A phenylalanine on a helix, next to a leucine and near loops bearing tyrosines and acidic side chains, marks this site on the ADP ribosyltransferase domain-containing protein from Elizabethkingia. The binder is a nanobody, and each round tests a mutation on the working design, the best variant so far. Nothing here is measured in an experiment: both the structures and the effects on binding are computational predictions.

Target sequence: MTGFYSTQEKLMNEALEKLPVYESESLLYRIENLTDVQINEYYKVGKEITNKHFTSSSYDLFSIGEAMRKRKFTVLIRIESKNGKLIEAISTLKDEAEVIFKSNTTFYVDKFTENINPLDPFGSKIKTIIIKEK

Starting nanobody sequence: DVQLVESGGGLVQAGGSLRLSCAASGFTFSLFHMYWGRQAPGKGREWVSFINYDGSRTNYASSVKGRFTISRDNAKNTLYLQMNNLKPEDTALYYCAKDFGQRWLGLGSWGQGTQVTVSS

This is the structural model for those sequences.
């Protein structure tokens, strides 16, 4: 079990390494469905978090808006990328504008705020967490 | 200070064309994705089009796909929207917007807009 997961993880990380880096200064979008308890326990401002799993994100609001309509979510994550990888050439989910971070990527939790929901700029606010790749 | 100034709006007959421009200053234009949005009378704002920082990816709302083309000239710090086959329902205030960067957390980054009116 452990060896099998490590092998698949290694192959995916090697594939990601060959892809172009996301180079824009615009923050990436990620949505998550977390309770307030989960948010407070995991996303502590001023602390680092390391995601054991690959982290998926998007740079195109139109692409994220479609995903948001299809999925329940409670929090918007905005990500400052350093080494996130553009996977458009190999993605089976076309038009996702997807950027993936390797497994075991560490992020600094920079800010937690309620901000304008990008899909509803006149109305609702959404819990927003700013994280920075280390 | 970030400044976004839209121009090129006006009154046009249905089926006609307009080209909108957005002049950008106060930030490194070529490092940021850009958007066009619009607000029609009696409706909320809607996003119309997206272009990534180097222009290699574009996206459009379904209502304008095939009729509108977003582009950018990073050397001139200018964003464009070519609007063809205009319809009365395209009547709106059109504005450009800079995507968020760290410096802009919590602040809106919109131009004042340019009015497009499509008569039938």

## Round 1: leucine at 35

What does p.Tyr35Leu do in the nanobody's CDR1? Predicted affinity falls sharply, and the starting design stays. The tyrosine hydrogen-bonds to the backbone of target Leu61 and rests against Leu61 and Phe62. With leucine, the complex cannot be modelled reliably. Leucine is hydrophobic but has no ring or hydroxyl, which suggests that this helical patch needs more than a greasy side chain.

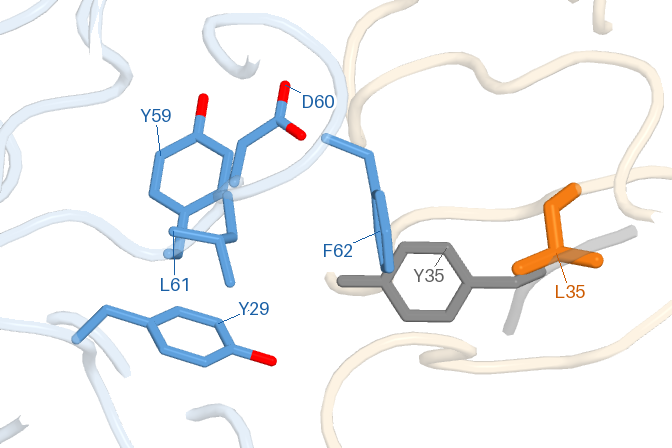
The p.Tyr35Leu site, with the old side chain in gray, the new one in orange, and target residues including Tyr29, Leu61 and Phe62 in blue. Throughout, dashed lines are the polar contacts of just the one model drawn; only those that persist from model to model count as bonds in the text.

## Round 2: glycine at 33

How does p.His33Gly, also in CDR1, fare? It is predicted to be highly damaging and is dropped. The histidine lies against target Tyr22, Ser26 and Tyr59, hydrogen-bonding to Tyr22 through its side chain and to Ser26 through its backbone. The glycine variant has no dependable placement on the target. Removing the side chain probably leaves a gap and loosens the binder's loop.

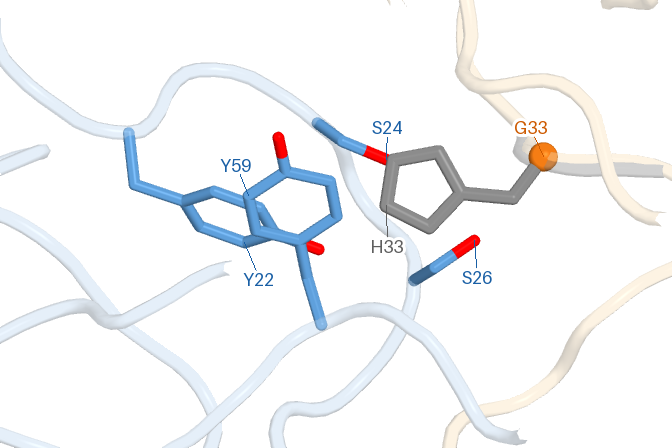
The p.His33Gly variant laid onto the earlier design's pose, beside target Tyr22, Ser24, Ser26 and Tyr59.

## Round 3: histidine at 53

What follows from exchanging one CDR2 ring for another with p.Tyr53His? The variant is predicted to bind better and becomes the working design. Either ring leans on target Ser24. Elsewhere, binder Gln39 loses touch with target Phe122, and binder Phe100 with target Arg78. A smaller, more polar ring may suit the serine's loop, but the contacts do not explain the gain.

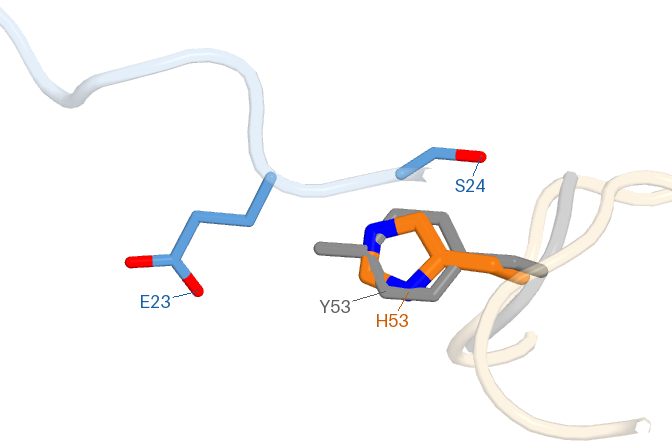
The p.Tyr53His site with target Glu23 and Ser24.

## Round 4: lysine at 31

What happens when p.Leu31Lys puts a positive charge in CDR1? Computed binding goes up, so Lys31 joins His53 in the working design. Like leucine, lysine lies against target Glu25 and uses its backbone to hydrogen-bond with Ser24 and Glu25. Its charge plausibly suits the acidic neighbour better. The gain comes even though binder Arg57 loses its contacts with target Tyr59, Asp60 and Ser63.

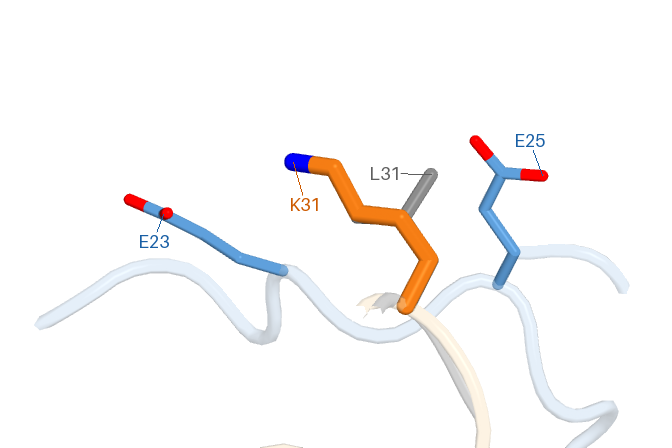
Target Glu23 and Glu25 beside p.Leu31Lys.

## Round 5: isoleucine at 50

How does a branched side chain compare with a ring in CDR2, as in p.Phe50Ile? It is predicted to bind far worse, and phenylalanine stays. The ring covers target Tyr59, Asp60 and Phe62, whereas isoleucine misses Tyr59. The nanobody also shifts, breaking hydrogen bonds from its Tyr35 to target Leu61 and from its Arg45 to target Pro121. The broad ring seems to help seat the whole binder.

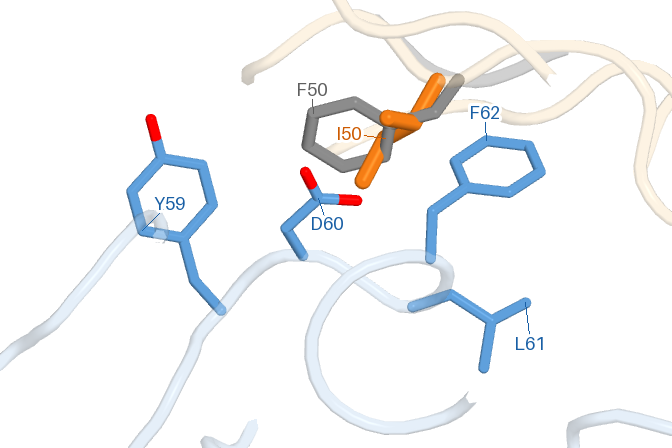
The p.Phe50Ile site with target Tyr59, Asp60, Leu61 and Phe62.

## Round 6: asparagine at 32

What comes of making a CDR1 position polar with p.Phe32Asn? The mutation is predicted to be neutral and is not carried forward. Phenylalanine rests on target Glu25, while asparagine hydrogen-bonds to it. One kind of contact may simply compensate for the other.

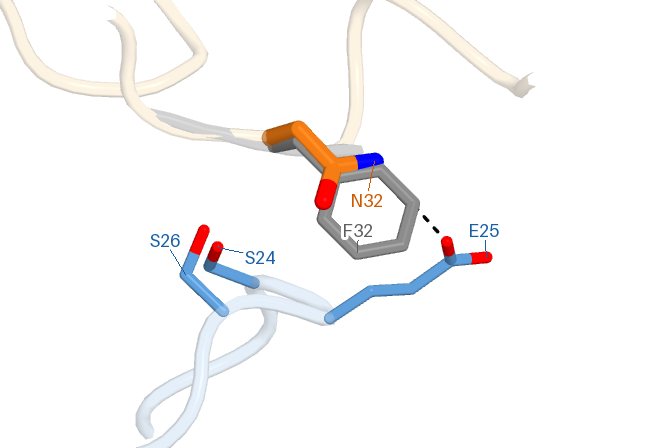
Target Ser24, Glu25 and Ser26 near p.Phe32Asn.

## Round 7: methionine at 33

How does the flexible side chain of p.His33Met perform? Predicted affinity falls, so histidine remains. Methionine keeps the backbone hydrogen bond to target Ser26 and still touches Ser26 and Tyr59, but no longer engages Tyr22. Binder Tyr35 switches its hydrogen bond from target Leu61 to Tyr29, and binder Arg57 regains target Tyr59 and Asp60. Bulk apparently replaces only part of what the polar ring provides.

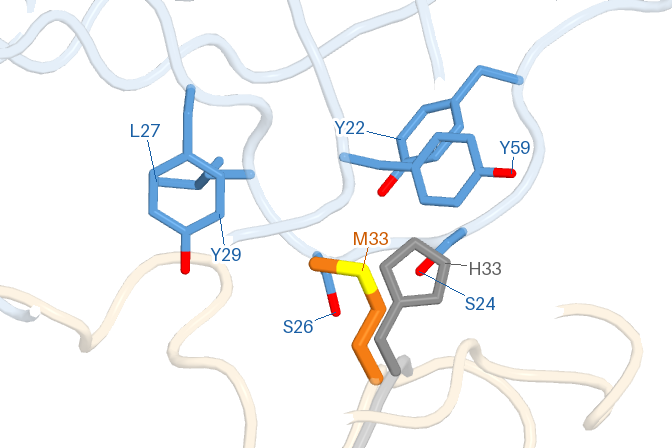
The p.His33Met site among target residues including Tyr22, Ser26, Tyr29 and Tyr59.

## Round 8: valine at 32

What is the effect of a smaller hydrophobic residue, through p.Phe32Val? Computed binding is about the same, and the working design stands. Valine only grazes target Ser24, Glu25 and Ser26, where phenylalanine sits against Glu25. Binder Arg57 picks up contact with target Tyr59. The ring at binder position 32 appears to contribute little.

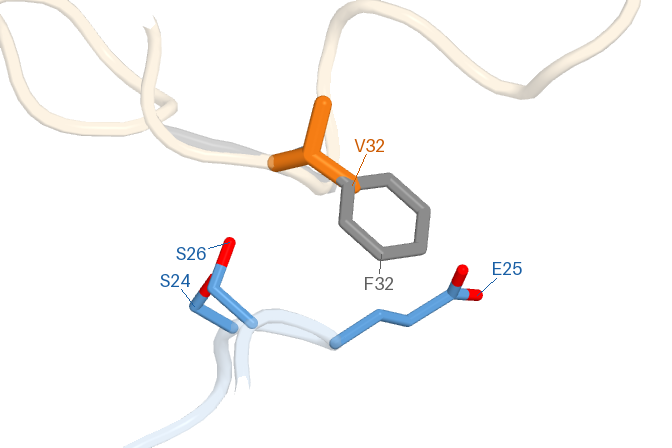
A close view of p.Phe32Val with target Ser24, Glu25 and Ser26.

## Round 9: glutamine at 33

What if p.His33Gln supplies a polar amide? The variant is predicted to bind worse and is set aside. Glutamine preserves the contacts with target Ser26 and hydrogen-bonds to the Tyr59 backbone, but gives up Tyr22 and the packing against Tyr59. Added contacts from binder Arg57 to target Tyr59, Asp60 and Asp95 do not make up the difference. As with methionine, losing the ring and its bond to target Tyr22 is a likely cost.

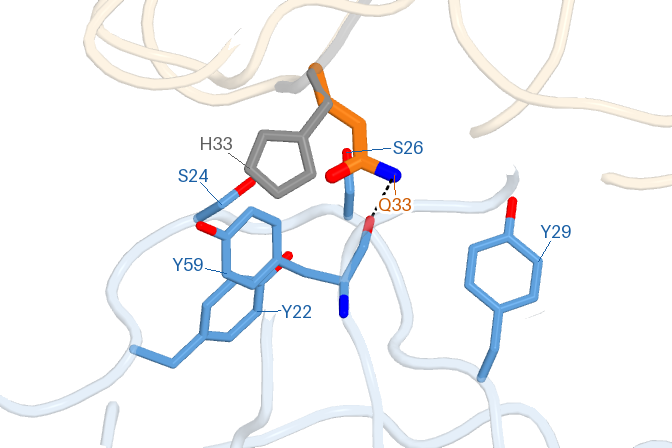
Target Tyr22, Ser24, Ser26, Tyr29 and Tyr59 around p.His33Gln.

## Round 10: tyrosine at 99

How does CDR3 respond to p.Asp99Tyr? The mutation is predicted to be strongly deleterious and is discarded. Aspartate forms a salt bridge with target Arg78, hydrogen-bonds to the Leu27 backbone and touches Ser26. No trustworthy arrangement of the complex emerges with tyrosine, which removes the negative charge and may also be too large for the space.

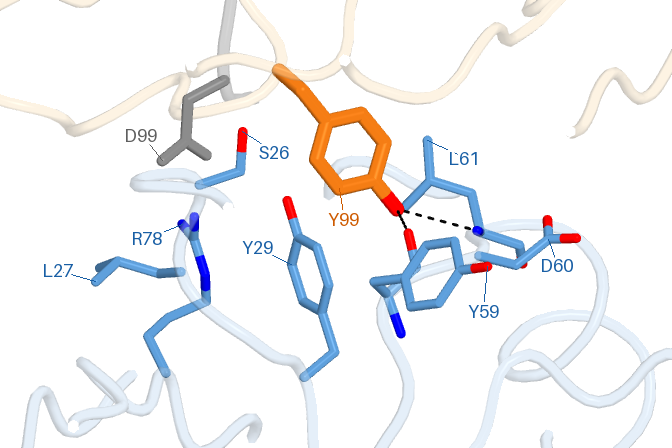
The p.Asp99Tyr site with target residues including Ser26, Leu27, Tyr29 and Arg78.

## Round 11: proline at 99

What about a compact, rigid residue there, with p.Asp99Pro? Computed binding goes down steeply, and aspartate is retained. The binding geometry is again too uncertain to describe. Proline cannot pair with target Arg78 or donate a hydrogen bond to Leu27, and it restricts the backbone. Since it is much smaller than tyrosine, excess bulk is unlikely to account for both results.

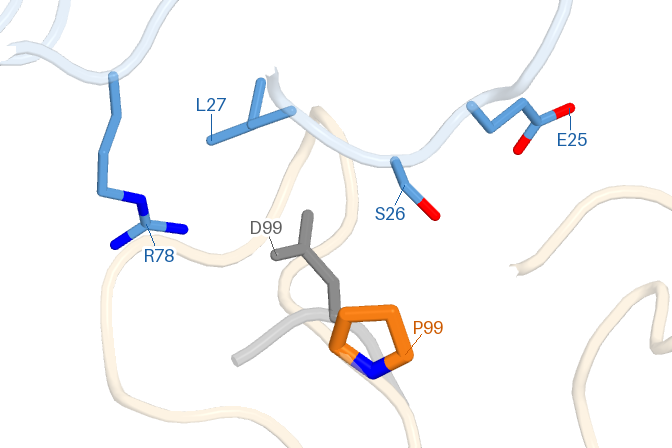
Target Glu25, Ser26, Leu27 and Arg78 near p.Asp99Pro.

## Round 12: methionine at 32

Where does p.Phe32Met leave the design? It is predicted to be tolerated, with no clear gain, so phenylalanine stays. Methionine keeps the contact with target Glu25 and extends to Ser26, while binder Asn59 loses its hydrogen bond to target Asp60. This stretch of target loop seems to accept aromatic, aliphatic and polar partners at binder position 32.

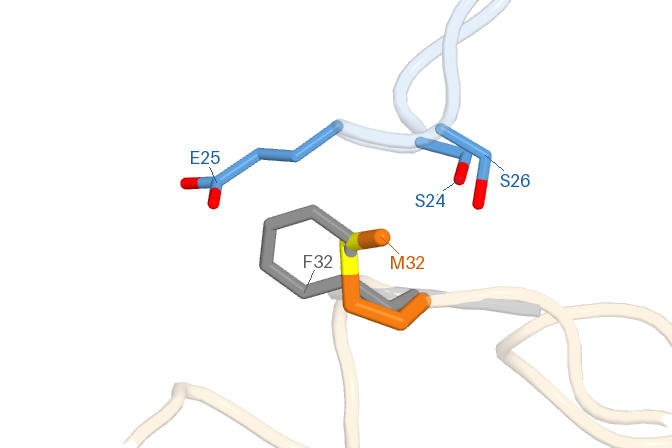
The p.Phe32Met site alongside target Ser24, Glu25 and Ser26.

## Round 13: alanine at 59

What does trimming a CDR2 side chain with p.Asn59Ala do? Predicted affinity falls, and the mutation is left behind. Asparagine hydrogen-bonds to target Asp60 and lies against Phe62, while alanine keeps only the Phe62 contact. Binder Arg57 gains contact with target Tyr59, but the lost amide probably matters more, since a methyl group offers an aspartate no polar partner.

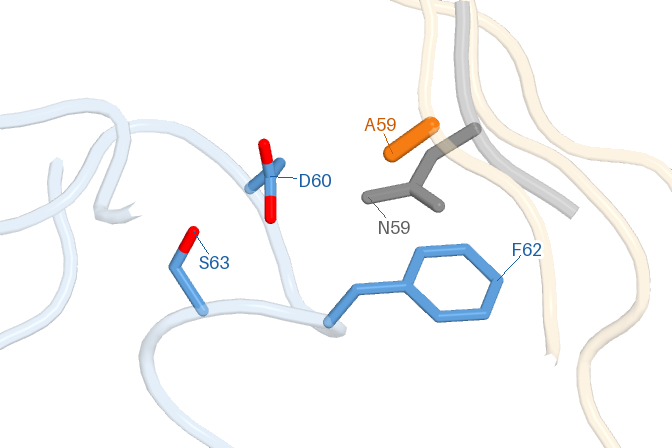
A close view of p.Asn59Ala with target Asp60, Phe62 and Ser63.

## Round 14: proline at 100

How does p.Phe100Pro play out in CDR3? It is predicted to be beneficial and enters the working design. Phenylalanine at this stage touches target Leu61 and Pro118; proline keeps both and adds Tyr29. Binder Arg57 and Trp104 gain contact with target Tyr59 and Thr113 respectively, while binder Trp47 loses target Phe62. The compact ring may fit this hydrophobic spot more closely and steady the binder's loop.

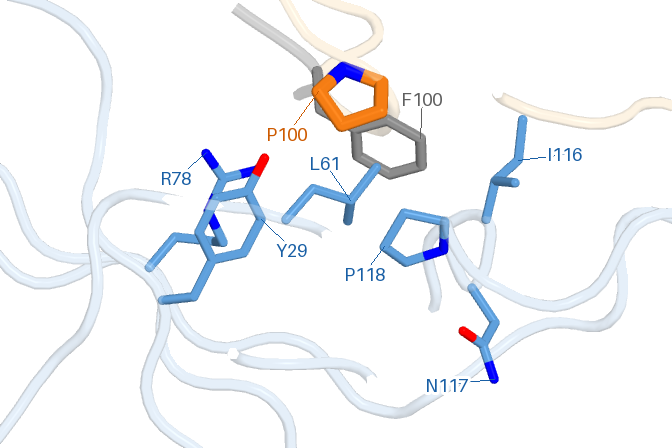
The p.Phe100Pro site among target residues including Tyr29, Leu61 and Pro118.

## Round 15: arginine at 35

What results when p.Tyr35Arg brings a long, charged side chain into CDR1? The variant is predicted to bind much worse, and tyrosine is kept. In the current working design, tyrosine hydrogen-bonds to target Tyr29 and rests on Leu61, and arginine does likewise. However, binder Arg45, Pro100 and Trp104 lose target Pro121, Leu61 and Thr113 respectively, although binder Asp99 gains hydrogen bonds to target Ser26 and Tyr29. A charge beside a hydrophobic patch may be costly, and together with the leucine result this points to a preference for tyrosine's uncharged ring and polar tip.

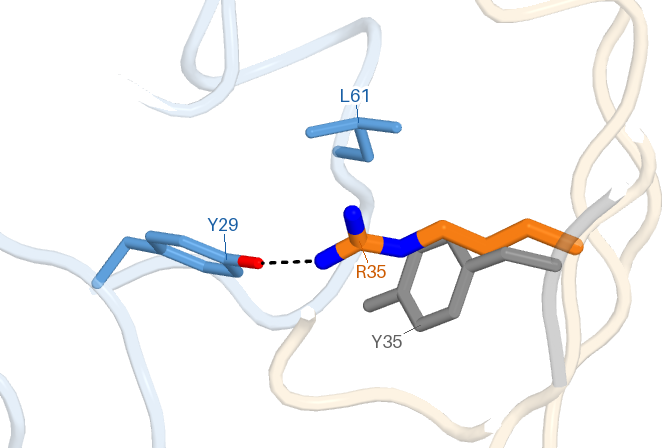
Target Tyr29 and Leu61 beside p.Tyr35Arg.

## Round 16: asparagine at 99

What if p.Asp99Asn keeps the shape but removes the charge? Predicted affinity falls a long way, so the working design is unchanged. Aspartate's salt bridge to target Arg78 disappears, and asparagine finds no lasting partner. Binder Tyr35 and Trp47 gain contact with target Phe62, while binder Trp104 loses target Thr113. Because the size hardly changes, this is the clearest sign that the negative charge matters.

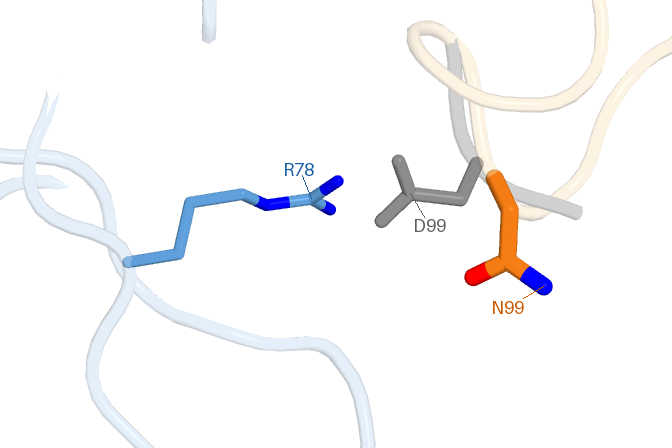
The p.Asp99Asn site with target Arg78.

## Round 17: methionine at 102

How does the more hydrophobic p.Gln102Met affect CDR3? Computed binding holds roughly level, and glutamine stays. It only skims target Leu27, Arg78, Asn115 and Ile130, whereas methionine settles against Ile130. Binder Trp104 meanwhile loses contact with target Thr113, which may offset the new packing.

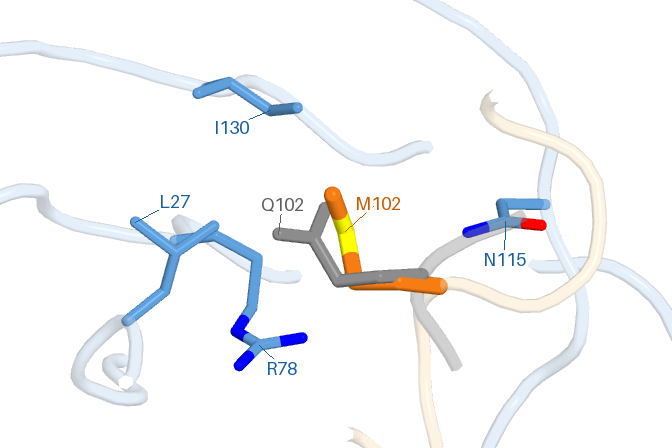
Target Leu27, Arg78, Asn115 and Ile130 around p.Gln102Met.

## Round 18: glycine at 59

What happens when p.Asn59Gly removes this CDR2 side chain altogether? The mutation is predicted to be severely damaging and is not adopted. Asparagine hydrogen-bonds to target Asp60 and lies against Asp60 and Phe62, but glycine scarcely reaches Phe62. The penalty is larger than alanine's in its round, suggesting that packing counts alongside the hydrogen bond, though extra backbone flexibility could contribute.

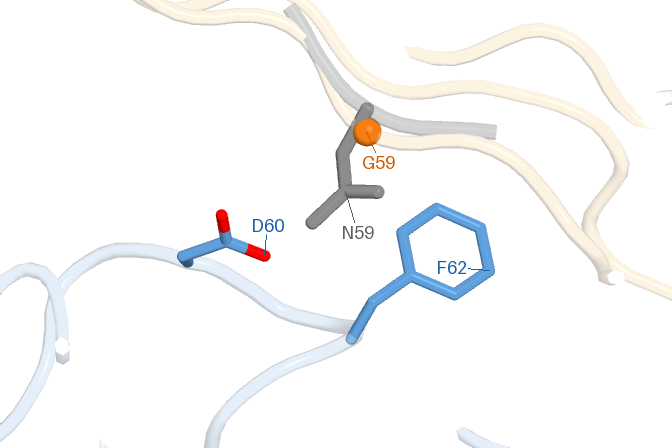
The p.Asn59Gly site with target Asp60 and Phe62.

## The resulting design

The best design of the series carries p.Leu31Lys, p.Tyr53His and p.Phe100Pro. It is predicted to bind far better than the start, and its interface is modelled with confidence.

Final nanobody sequence: DVQLVESGGGLVQAGGSLRLSCAASGFTFSKFHMYWGRQAPGKGREWVSFINHDGSRTNYASSVKGRFTISRDNAKNTLYLQMNNLKPEDTALYYCAKDPGQRWLGLGSWGQGTQVTVSS

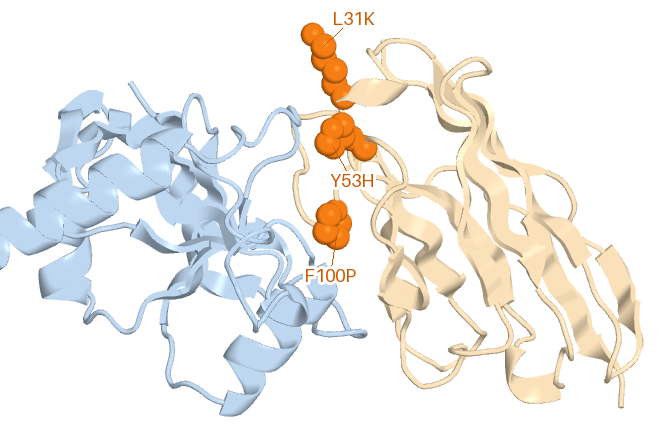
The whole final complex, with the target in pale blue, the binder in pale orange, and side chains that differ from the start as orange spheres.

What does this target want from a binder? The predictions favor an interface carried by binder His33, Tyr35, Phe50, Asn59 and Asp99. His33 offers a hydrogen-bonding ring to target Tyr22, while binder Tyr35 and Phe50 lay aromatic surfaces against the target stretch from Tyr59 to Phe62. Binder Asn59 presents an amide to target Asp60, and binder Asp99 a negative charge to target Arg78. Binder Trp47 and Arg57 also make contacts, but their importance is untested.

Around that core, the predictions favor lysine at binder position 31, which forms a salt bridge with target Glu25 in the final model, along with histidine at 53 and proline at 100. Positions 32 and 102 appear indifferent to the replacements tried. For predicted affinity, the changes to avoid are removing the charge at 99, replacing the rings at 33, 35 or 50, and shortening the side chain at 59.